Antibody replacements against an RNA polymerase sigma factor from Lachnospiraceae

Target, possibly a single domain, its residues unprefixed below: MKTINLRWIYPHYRHDEFVEVSDEVWEAMRQAQREYRLTLVRLAEAINHLSETQARRIRARYLLGMKVIEIAAIEGVIPSCVGSSIRAGLKNIRKYFEKKKWRVSREWEQWNS

Starting antibody Fv, heavy (H:) and light (L:) chains each numbered sequentially: VH: QVQLVQSGAEVKKPGSSVKVSCKASGGSFSNSVVSWVRQAPGQGLEWMGWIIPAYEDTNYAQKFQGRVIITADESSNTAYMELNSLKSEDTAVYYCAKGTVRMRGGLVFDINLDFDIWGQGTMVTVSS VL: DIVLTQTPLSLPVSLGDQASISCRSSQSVVDLYGINQLHWYLQKPGQSPKLLIYKVSNRASGVPDRFSGSGSGTDFTLKISRVEAEDLGVYFCSQSRSFLTVTFGAGTKLELK

Modelled complex:
Amino acid sequence: MKTINLRWIYPHYRHDEFVEVSDEVWEAMRQAQREYRLTLVRLAEAINHLSETQARRIRARYLLGMKVIEIAAIEGVIPSCVGSSIRAGLKNIRKYFEKKKWRVSREWEQWNS
Amino acid sequence: QVQLVQSGAEVKKPGSSVKVSCKASGGSFSNSVVSWVRQAPGQGLEWMGWIIPAYEDTNYAQKFQGRVIITADESSNTAYMELNSLKSEDTAVYYCAKGTVRMRGGLVFDINLDFDIWGQGTMVTVSS
Amino acid sequence: DIVLTQTPLSLPVSLGDQASISCRSSQSVVDLYGINQLHWYLQKPGQSPKLLIYKVSNRASGVPDRFSGSGSGTDFTLKISRVEAEDLGVYFCSQSRSFLTVTFGAGTKLELK
Repeated sequence: MKTINLRWIYPHYRHDEFVEVSDEVWEAMRQAQREYRLTLVRLAEAINHLSETQARRIRARYLLGMKVIEIAAIEGVIPSCVGSSIRAGLKNIRKYFEKKKWRVSREWEQWNS
Repeated sequence: QVQLVQSGAEVKKPGSSVKVSCKASGGSFSNSVVSWVRQAPGQGLEWMGWIIPAYEDTNYAQKFQGRVIITADESSNTAYMELNSLKSEDTAVYYCAKGTVRMRGGLVFDINLDFDIWGQGTMVTVSS
Repeated sequence: DIVLTQTPLSLPVSLGDQASISCRSSQSVVDLYGINQLHWYLQKPGQSPKLLIYKVSNRASGVPDRFSGSGSGTDFTLKISRVEAEDLGVYFCSQSRSFLTVTFGAGTKLELK
């Protein structure tokens, strides 16, 4: 049995809350965290191979949570231009993962959907 | 205010192991990543690995994979680095260094590996 | 692996000189969030390294404003506007793009002529 703190997992927890889990559950959680961390590293590499414009807009949309219209307003461009750029950037990221033969995580599937 | 205090110098024979300790005083490791970095005499800095004590989560440089074991005891605010199968090339000063970690959403998102706090170093000499 | 190449390896100066140290990386050090994870340390004789500059241009606590950092992507520079005796030692650049690994440059020794 392993003791975990739910505060490590759920950002809405403001205090420690300890629970016990089996060794099998603990190992599965650790593996999922490592796979997600690896996916984030690979995404960073893929984004670094985009144009500066595509990279900036993808970070704004998915890491800062900005809507396309907000990004367009800040950059002084039309929203359809930003939308097309993001779609092209996501397509280029997908191609990069395919070129590297990298598997995607569950987090990437949600982000890309 | 946080200080990292390391164990004393050691003299070892080839083939043996060494375990260096790194204790935090004036603070804790609860939101920390602890790295181990070595420096052979007259040489540069070489990163060996890190631990996030709260998770007991580790990552090792490929060069040391299989020879280094990094552990921590969060309750005593102490991290440890054990290096096995020592060779004369392992003669170096071994440093612990601390960065910060902010946990989010079941994932560690903000691991700062810009080390603002360093231990005093531990000389390990490997000679026959 | 990201390789950091520092130039020069030795930099003889007179007190009061300007000094400039280069660090070039084999790959972009821009992380997932668009941040350049490039840092500078000073190691004075007989001492542990001390953080000078983090994330390209941010001075660590207590570091005088004669130290400045600049650059992006793969090319970075540390400048000292007026070298003082306490600035002598070995300067290392470091990268931490992936959160998984850290690499260091070989070091630049700042020494008196």

All structures and binding effects here are computed predictions, not laboratory measurements.

1. What does H:D57T + H:L107M do, when H:Asp57 forms salt bridges with target Arg34 and Arg37, and H:Leu107 rests against Gln33? The variant is predicted to bind far worse, so the starting design remains the running best. No reliable pose emerges. Losing the negative charge beside the arginines is a plausible cause.

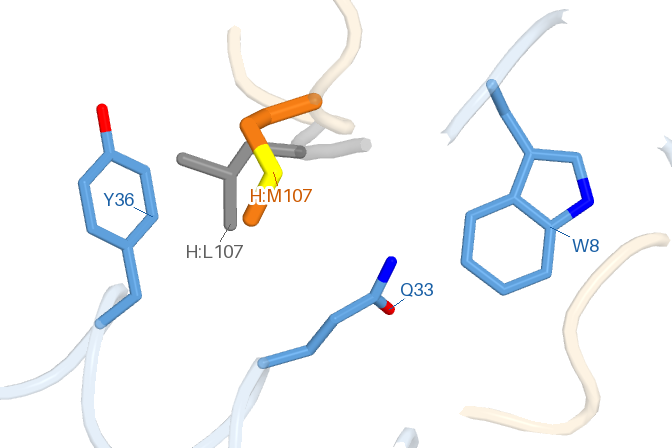
H:L107M near Trp8, Gln33 and Tyr36, with the old side chain gray, the new one orange and target residues blue. Only one of the repeated predictions is pictured each time, with dashes for its possible hydrogen bonds; the text follows the consensus of the predictions, so the two can differ.

2. How does H:L107F + H:F109G fare, given that H:Leu107 meets Gln33 and H:Phe109 has no steady target contact? Predicted to bind better, this variant becomes the running best. H:Phe107 spreads across Ala32, Gln33 and Tyr36, while H:Gly109 grazes Tyr36 and Leu40. H:Trp50 gains Arg37, and H:Tyr55 moves from Trp8 to Ile9. The ring may cover the helix better, and glycine may let CDR-H3 settle.

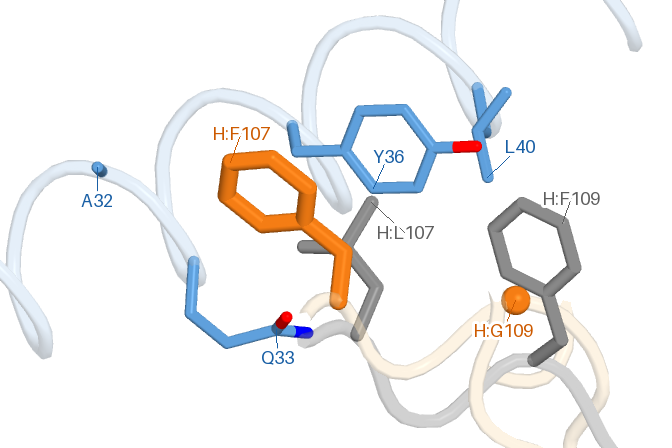
H:L107F + H:F109G with Ala32, Gln33, Tyr36 and Leu40.

3. H:Gly106 now brushes Ile9 and Tyr10, and H:Ile111 brushes Arg37; what follows from H:G106H + H:I111Y? The pair is predicted to be neutral and is not kept. H:Tyr111 hydrogen-bonds to Gln33 and lies against Arg37, but H:His106 finds no steady partner, and H:Met103 trades Ile9 for Tyr10. Gains and losses may cancel.

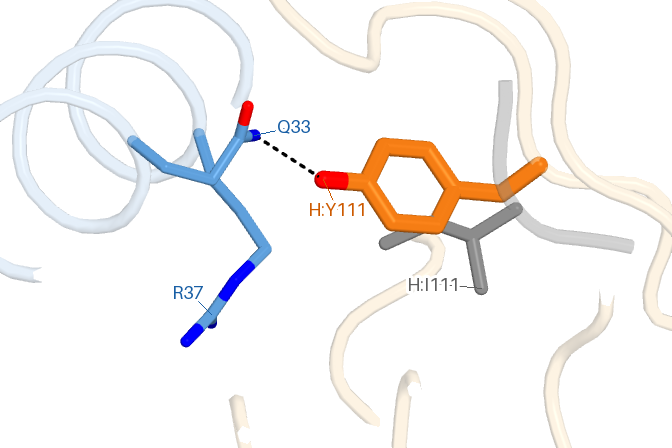
H:I111Y with Gln33 and Arg37.

4. What about H:V108L + L:R97E, where H:Val108 nestles against Gln33 with a backbone hydrogen bond and L:Arg97 skims Asn48? Binding is predicted to be far worse. H:Leu108 loses Gln33 and only grazes Arg37, L:Glu97 stays peripheral, and H:Tyr55 loses Trp26 and Met29. The longer leucine may fit poorly, though the charge reversal could also matter.

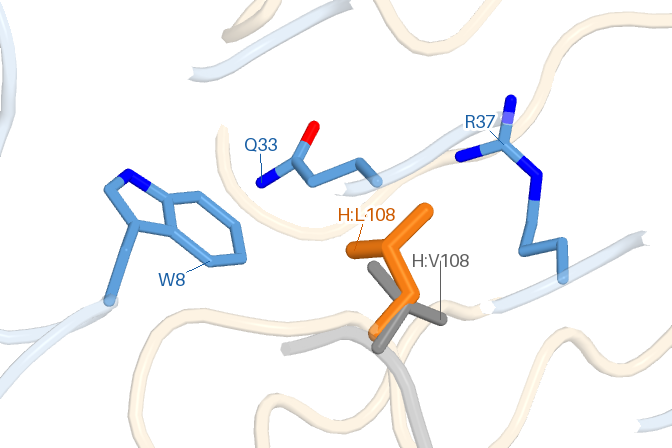
H:V108L with Trp8, Gln33 and Arg37.

5. How does H:G105I + H:V108L compare, with H:Gly105 lightly touching Tyr10 and H:Val108 holding Gln33? It is predicted to bind worse. The pose shifts, leaving H:Ile105 just reaching Pro11 and H:Leu108 just reaching Tyr36. Both leucine variants lose the Gln33 hold, suggesting that compact valine suits position 108.

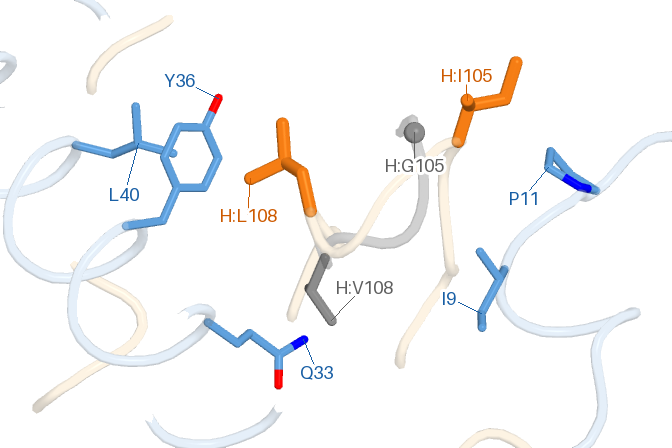
H:G105I + H:V108L with Ile9, Pro11, Gln33, Tyr36 and Leu40.

6. H:Tyr55 contacts Ile9, Trp26, Met29, Arg30 and Gln33, with a backbone hydrogen bond to Arg30, while L:Leu100 leans on Val41; what does H:Y55H + L:L100P do? The prediction is strongly deleterious. In a shifted pose, H:His55 keeps only Arg30 and L:Pro100 has no steady contact. The smaller, more polar ring probably cannot fill this largely hydrophobic patch, and proline may distort CDR-L3.

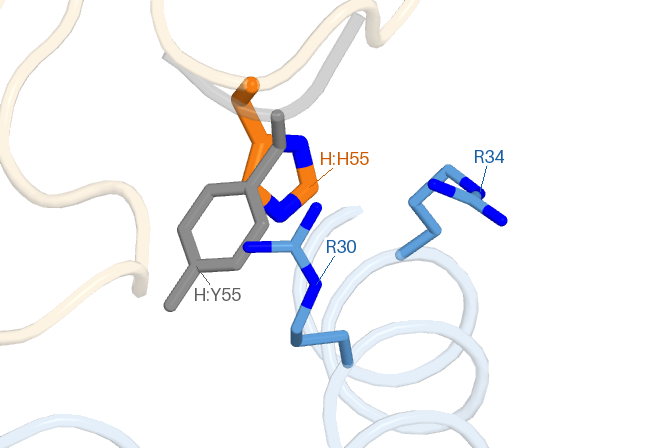
H:Y55H with Arg30 and Arg34, the old binder laid onto the new pose.

7. What happens with H:M103F + L:V30I, when H:Met103 lies against Ile9 and Pro11, and L:Val30 makes a backbone hydrogen bond to Asn48? This variant is predicted to bind far worse. L:Ile30 keeps its bond, but H:Phe103 disengages, and the neighboring CDR-H3 backbone pairs with that of Trp8. A rigid ring may fail to follow a surface that flexible methionine fits.

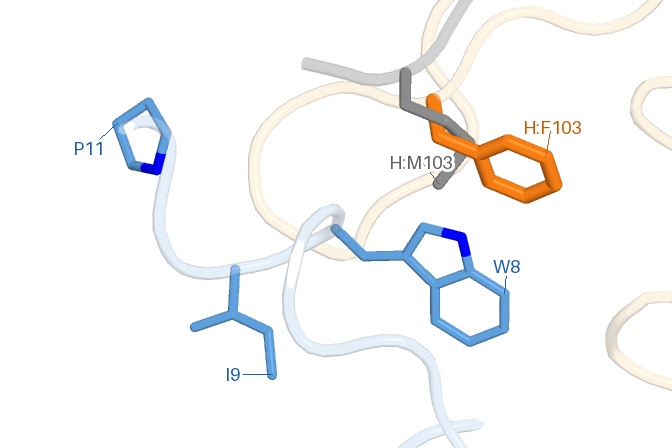
H:M103F with Trp8, Ile9 and Pro11.

8. Where does L:Y33K + L:F99L lead, given that L:Tyr33 covers Leu63 and L:Phe99 covers Leu40 and Val41? Worse binding is predicted. L:Leu99 retains both partners, whereas L:Lys33 only skims Arg59 and Leu63, and H:Tyr55 loses Ile9 and Trp26. Lysine plausibly makes a poor neighbor for both an arginine and a leucine.

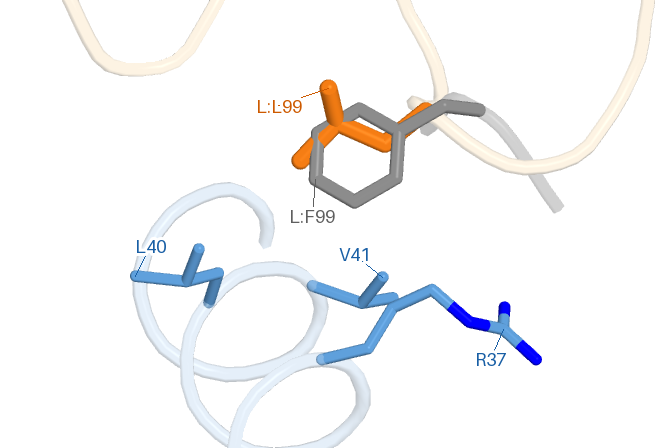
L:F99L with Arg37, Leu40 and Val41.

9. H:Ala54 grazes Trp8 and Trp26, beside the broad H:Tyr55 contact running from Ile9 to Gln33; how does H:A54L + H:Y55Q fare? The replacements are predicted to be deleterious. The pose shifts, with H:Leu54 merely brushing Trp8 and H:Gln55 brushing Trp26. As with histidine, the patch seems to miss a large aromatic ring.

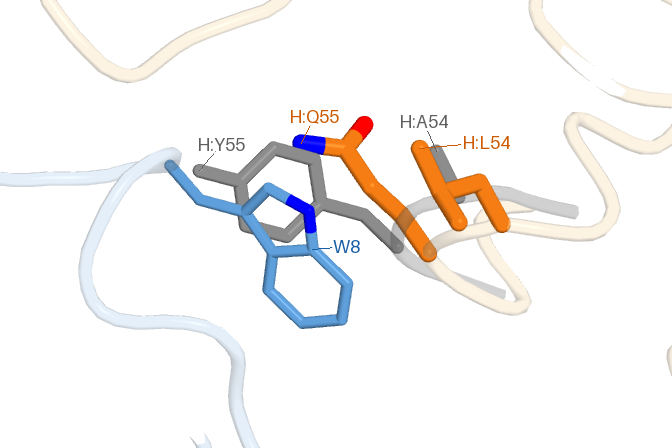
H:A54L + H:Y55Q with Trp8, the old binder laid onto the new pose.

10. What comes of H:G109Y + L:V30P, with H:Gly109 just reaching Tyr36 and Leu40, and L:Val30 bonded through its backbone to Asn48? The variant is predicted to bind worse. H:Tyr109 meets Tyr36 and L:Pro30 keeps the bond, yet H:Tyr55 and H:Met103 both lose Ile9. Restoring bulk at 109 may displace neighboring contacts.

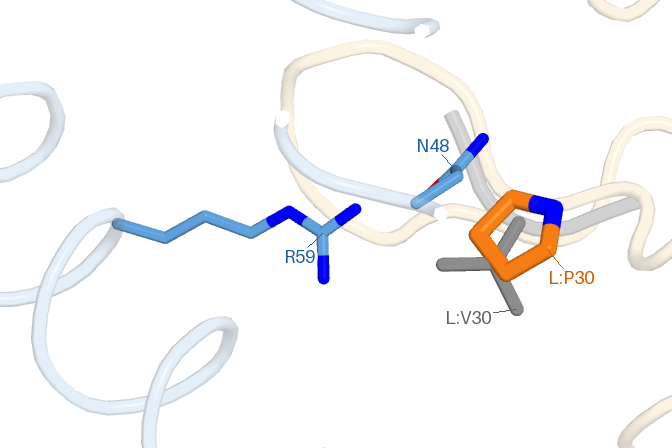
L:V30P with Asn48 and Arg59.

11. H:Glu56 has a salt bridge with Lys2 and a backbone hydrogen bond to Arg30, while L:Phe99 covers Leu40 and Val41; what does H:E56D + L:F99I change? Predicted binding gets worse. H:Asp56 keeps the backbone bond and moves its salt bridge to Arg30, while L:Ile99 meets Arg37 instead of its former partners. Uncovering the hydrophobic pair may be the cost.

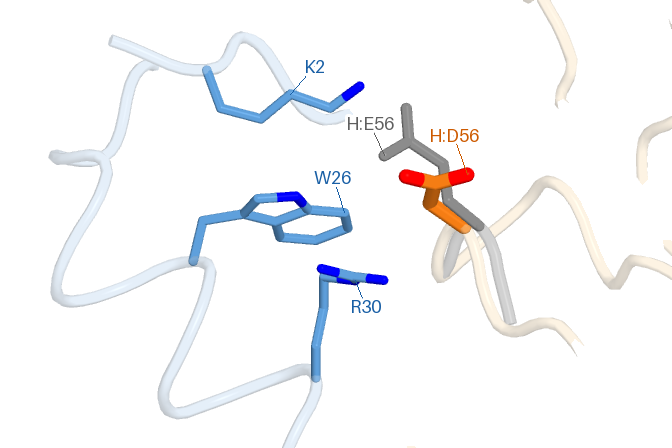
H:E56D with Lys2, Trp26 and Arg30.

12. What is the effect of H:G109P + L:R97S, where H:Gly109 skims Tyr36 and Leu40, and L:Arg97 skims Asn48? It is predicted to be strongly deleterious. The pose shifts, H:Pro109 lands on Trp8, and L:Ser97 has no steady contact. Proline may forbid a loop shape that glycine allows. However, both variants replacing L:Arg97 fare far worse, which its faint contact does not explain.

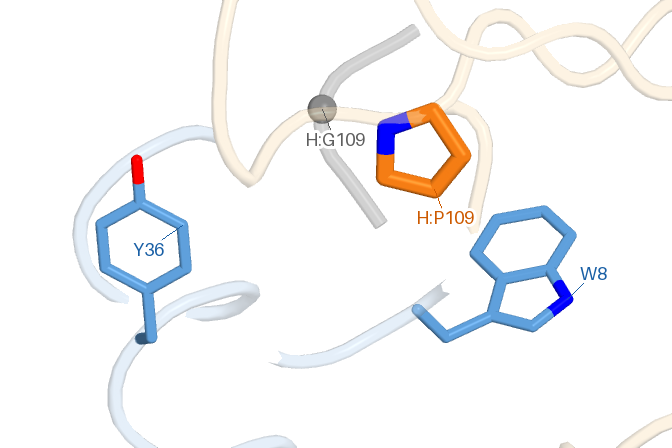
H:G109P with Trp8 and Tyr36.

13. With H:Asp57 salt-bridged to Arg37 and H:Ile111 brushing the same arginine, how does H:D57P + H:I111S do? Far worse binding is predicted, and no dependable pose is found. Both variants lacking H:Asp57 end this way, pointing to its charge, although each carries another replacement.

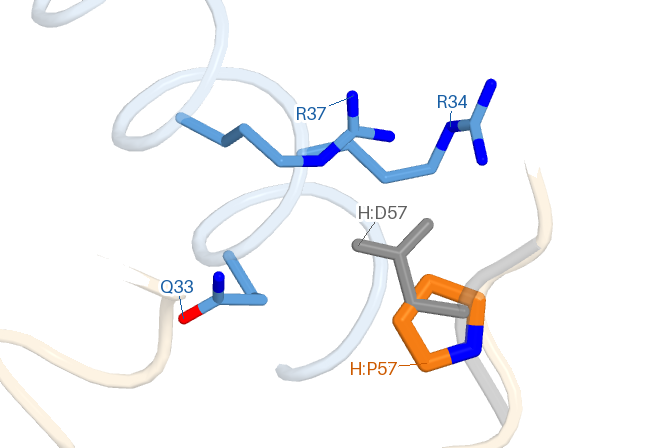
H:D57P with Gln33, Arg34 and Arg37, the variant laid onto the earlier design's pose.

14. What does H:S30F + H:E56M do, when H:Ser30 touches Trp8 and H:Glu56 engages Lys2 by charge and Arg30 by a backbone bond? It is predicted to bind better and becomes the running best. H:Phe30 rests against both Arg7 and Trp8, while H:Met56 keeps the Arg30 bond and gives up Lys2. Wider aromatic contact may outweigh the salt bridge, though neither replacement is tried alone.

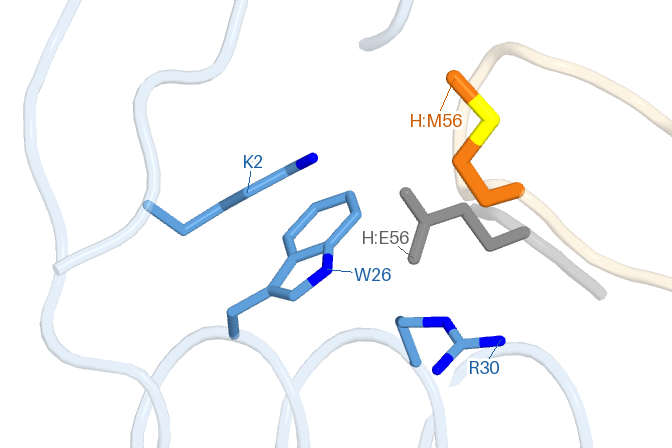
H:E56M with Lys2, Trp26 and Arg30.

15. H:Met56 bonds to Arg30 through its backbone, and H:Phe107 spans Ala32, Gln33 and Tyr36; what follows from H:M56V + H:F107Y? The pair is predicted to bind far worse. H:Tyr107 keeps those partners, but the pose shifts, H:Val56 loses the bond and H:Tyr55 loses Trp26. Branching next to the backbone may disturb CDR-H2, since glutamate, aspartate and methionine all keep the bond. The added hydroxyl could also contribute.

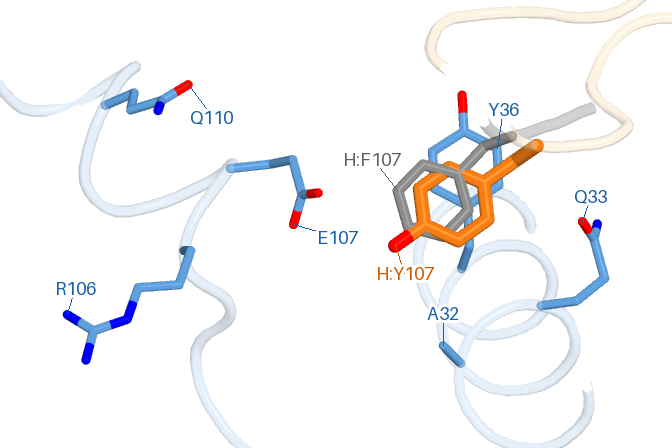
H:F107Y with target Ala32, Gln33, Tyr36, Arg106, Glu107 and Gln110.

16. How does H:A54F + H:Y55F compare, with H:Ala54 grazing Trp8, Ile9 and Trp26, and H:Tyr55 contacting Ile9, Trp26, Met29, Arg30 and Gln33? The replacements are predicted to be deleterious. H:Phe54 takes up Trp8 and Ile9, but H:Phe55 loses Ile9 and Trp26, H:Pro53 leaves Trp8, and H:Glu74 loses its hydrogen bond to Asn5. The new ring may crowd its neighbors, or the tyrosine hydroxyl may matter.

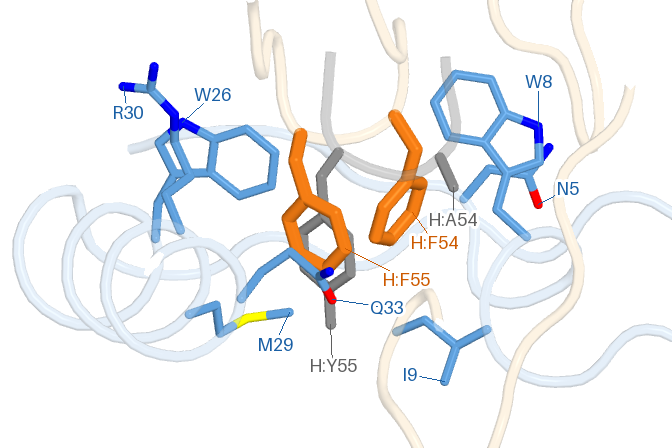
H:A54F + H:Y55F with Trp8, Ile9, Trp26, Met29, Arg30 and Gln33.

The overall best is variant 14, carrying H:S30F + H:E56M + H:L107F + H:F109G. It is predicted to bind far better than the starting design, with moderate confidence in the modelled interface.

Final sequence: VH: QVQLVQSGAEVKKPGSSVKVSCKASGGSFFNSVVSWVRQAPGQGLEWMGWIIPAYMDTNYAQKFQGRVIITADESSNTAYMELNSLKSEDTAVYYCAKGTVRMRGGFVGDINLDFDIWGQGTMVTVSS VL: DIVLTQTPLSLPVSLGDQASISCRSSQSVVDLYGINQLHWYLQKPGQSPKLLIYKVSNRASGVPDRFSGSGSGTDFTLKISRVEAEDLGVYFCSQSRSFLTVTFGAGTKLELK

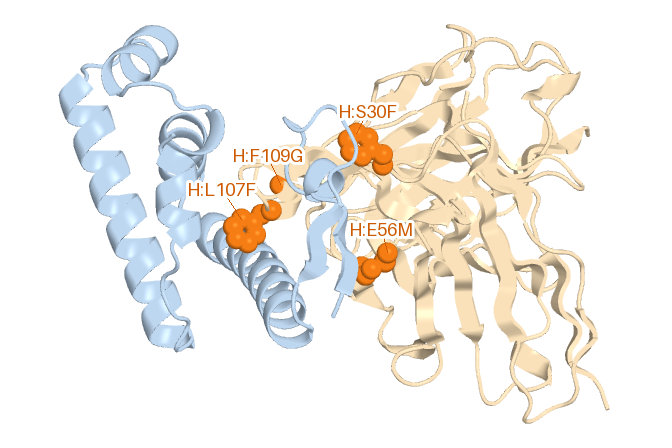
The final complex, target pale blue and binder pale orange, with side chains that differ from the start as orange spheres.

What does this target want from a binder? Bearing in mind that every replacement was tried in a pair, the predictions favor aromatic cover: H:Phe30 at Arg7 and Trp8, H:Tyr55 across Ile9, Trp26, Met29, Arg30 and Gln33, and H:Phe107 over Ala32, Gln33 and Tyr36. They favor acidic H:Asp57, together with H:Trp50, at Arg37, flexible H:Met103 at Ile9 and Pro11, compact H:Val108 at Gln33, and an H:56 residue that preserves the backbone bond to Arg30. On the light chain, L:Leu32, L:Tyr33, L:Phe99 and L:Leu100 supply hydrophobic cover for Leu40, Val41, Leu43, Ala44 and Leu63, with backbone bonds from L:Asp31 and L:Leu32 to Arg59.

The predictions argue against removing the H:Asp57 charge, replacing H:Tyr55 or L:Arg97, enlarging H:Ala54, H:Val108 or H:Gly109, and putting proline at the loop positions tried. A new local contact is not enough, especially when it comes with the loss of established contacts nearby.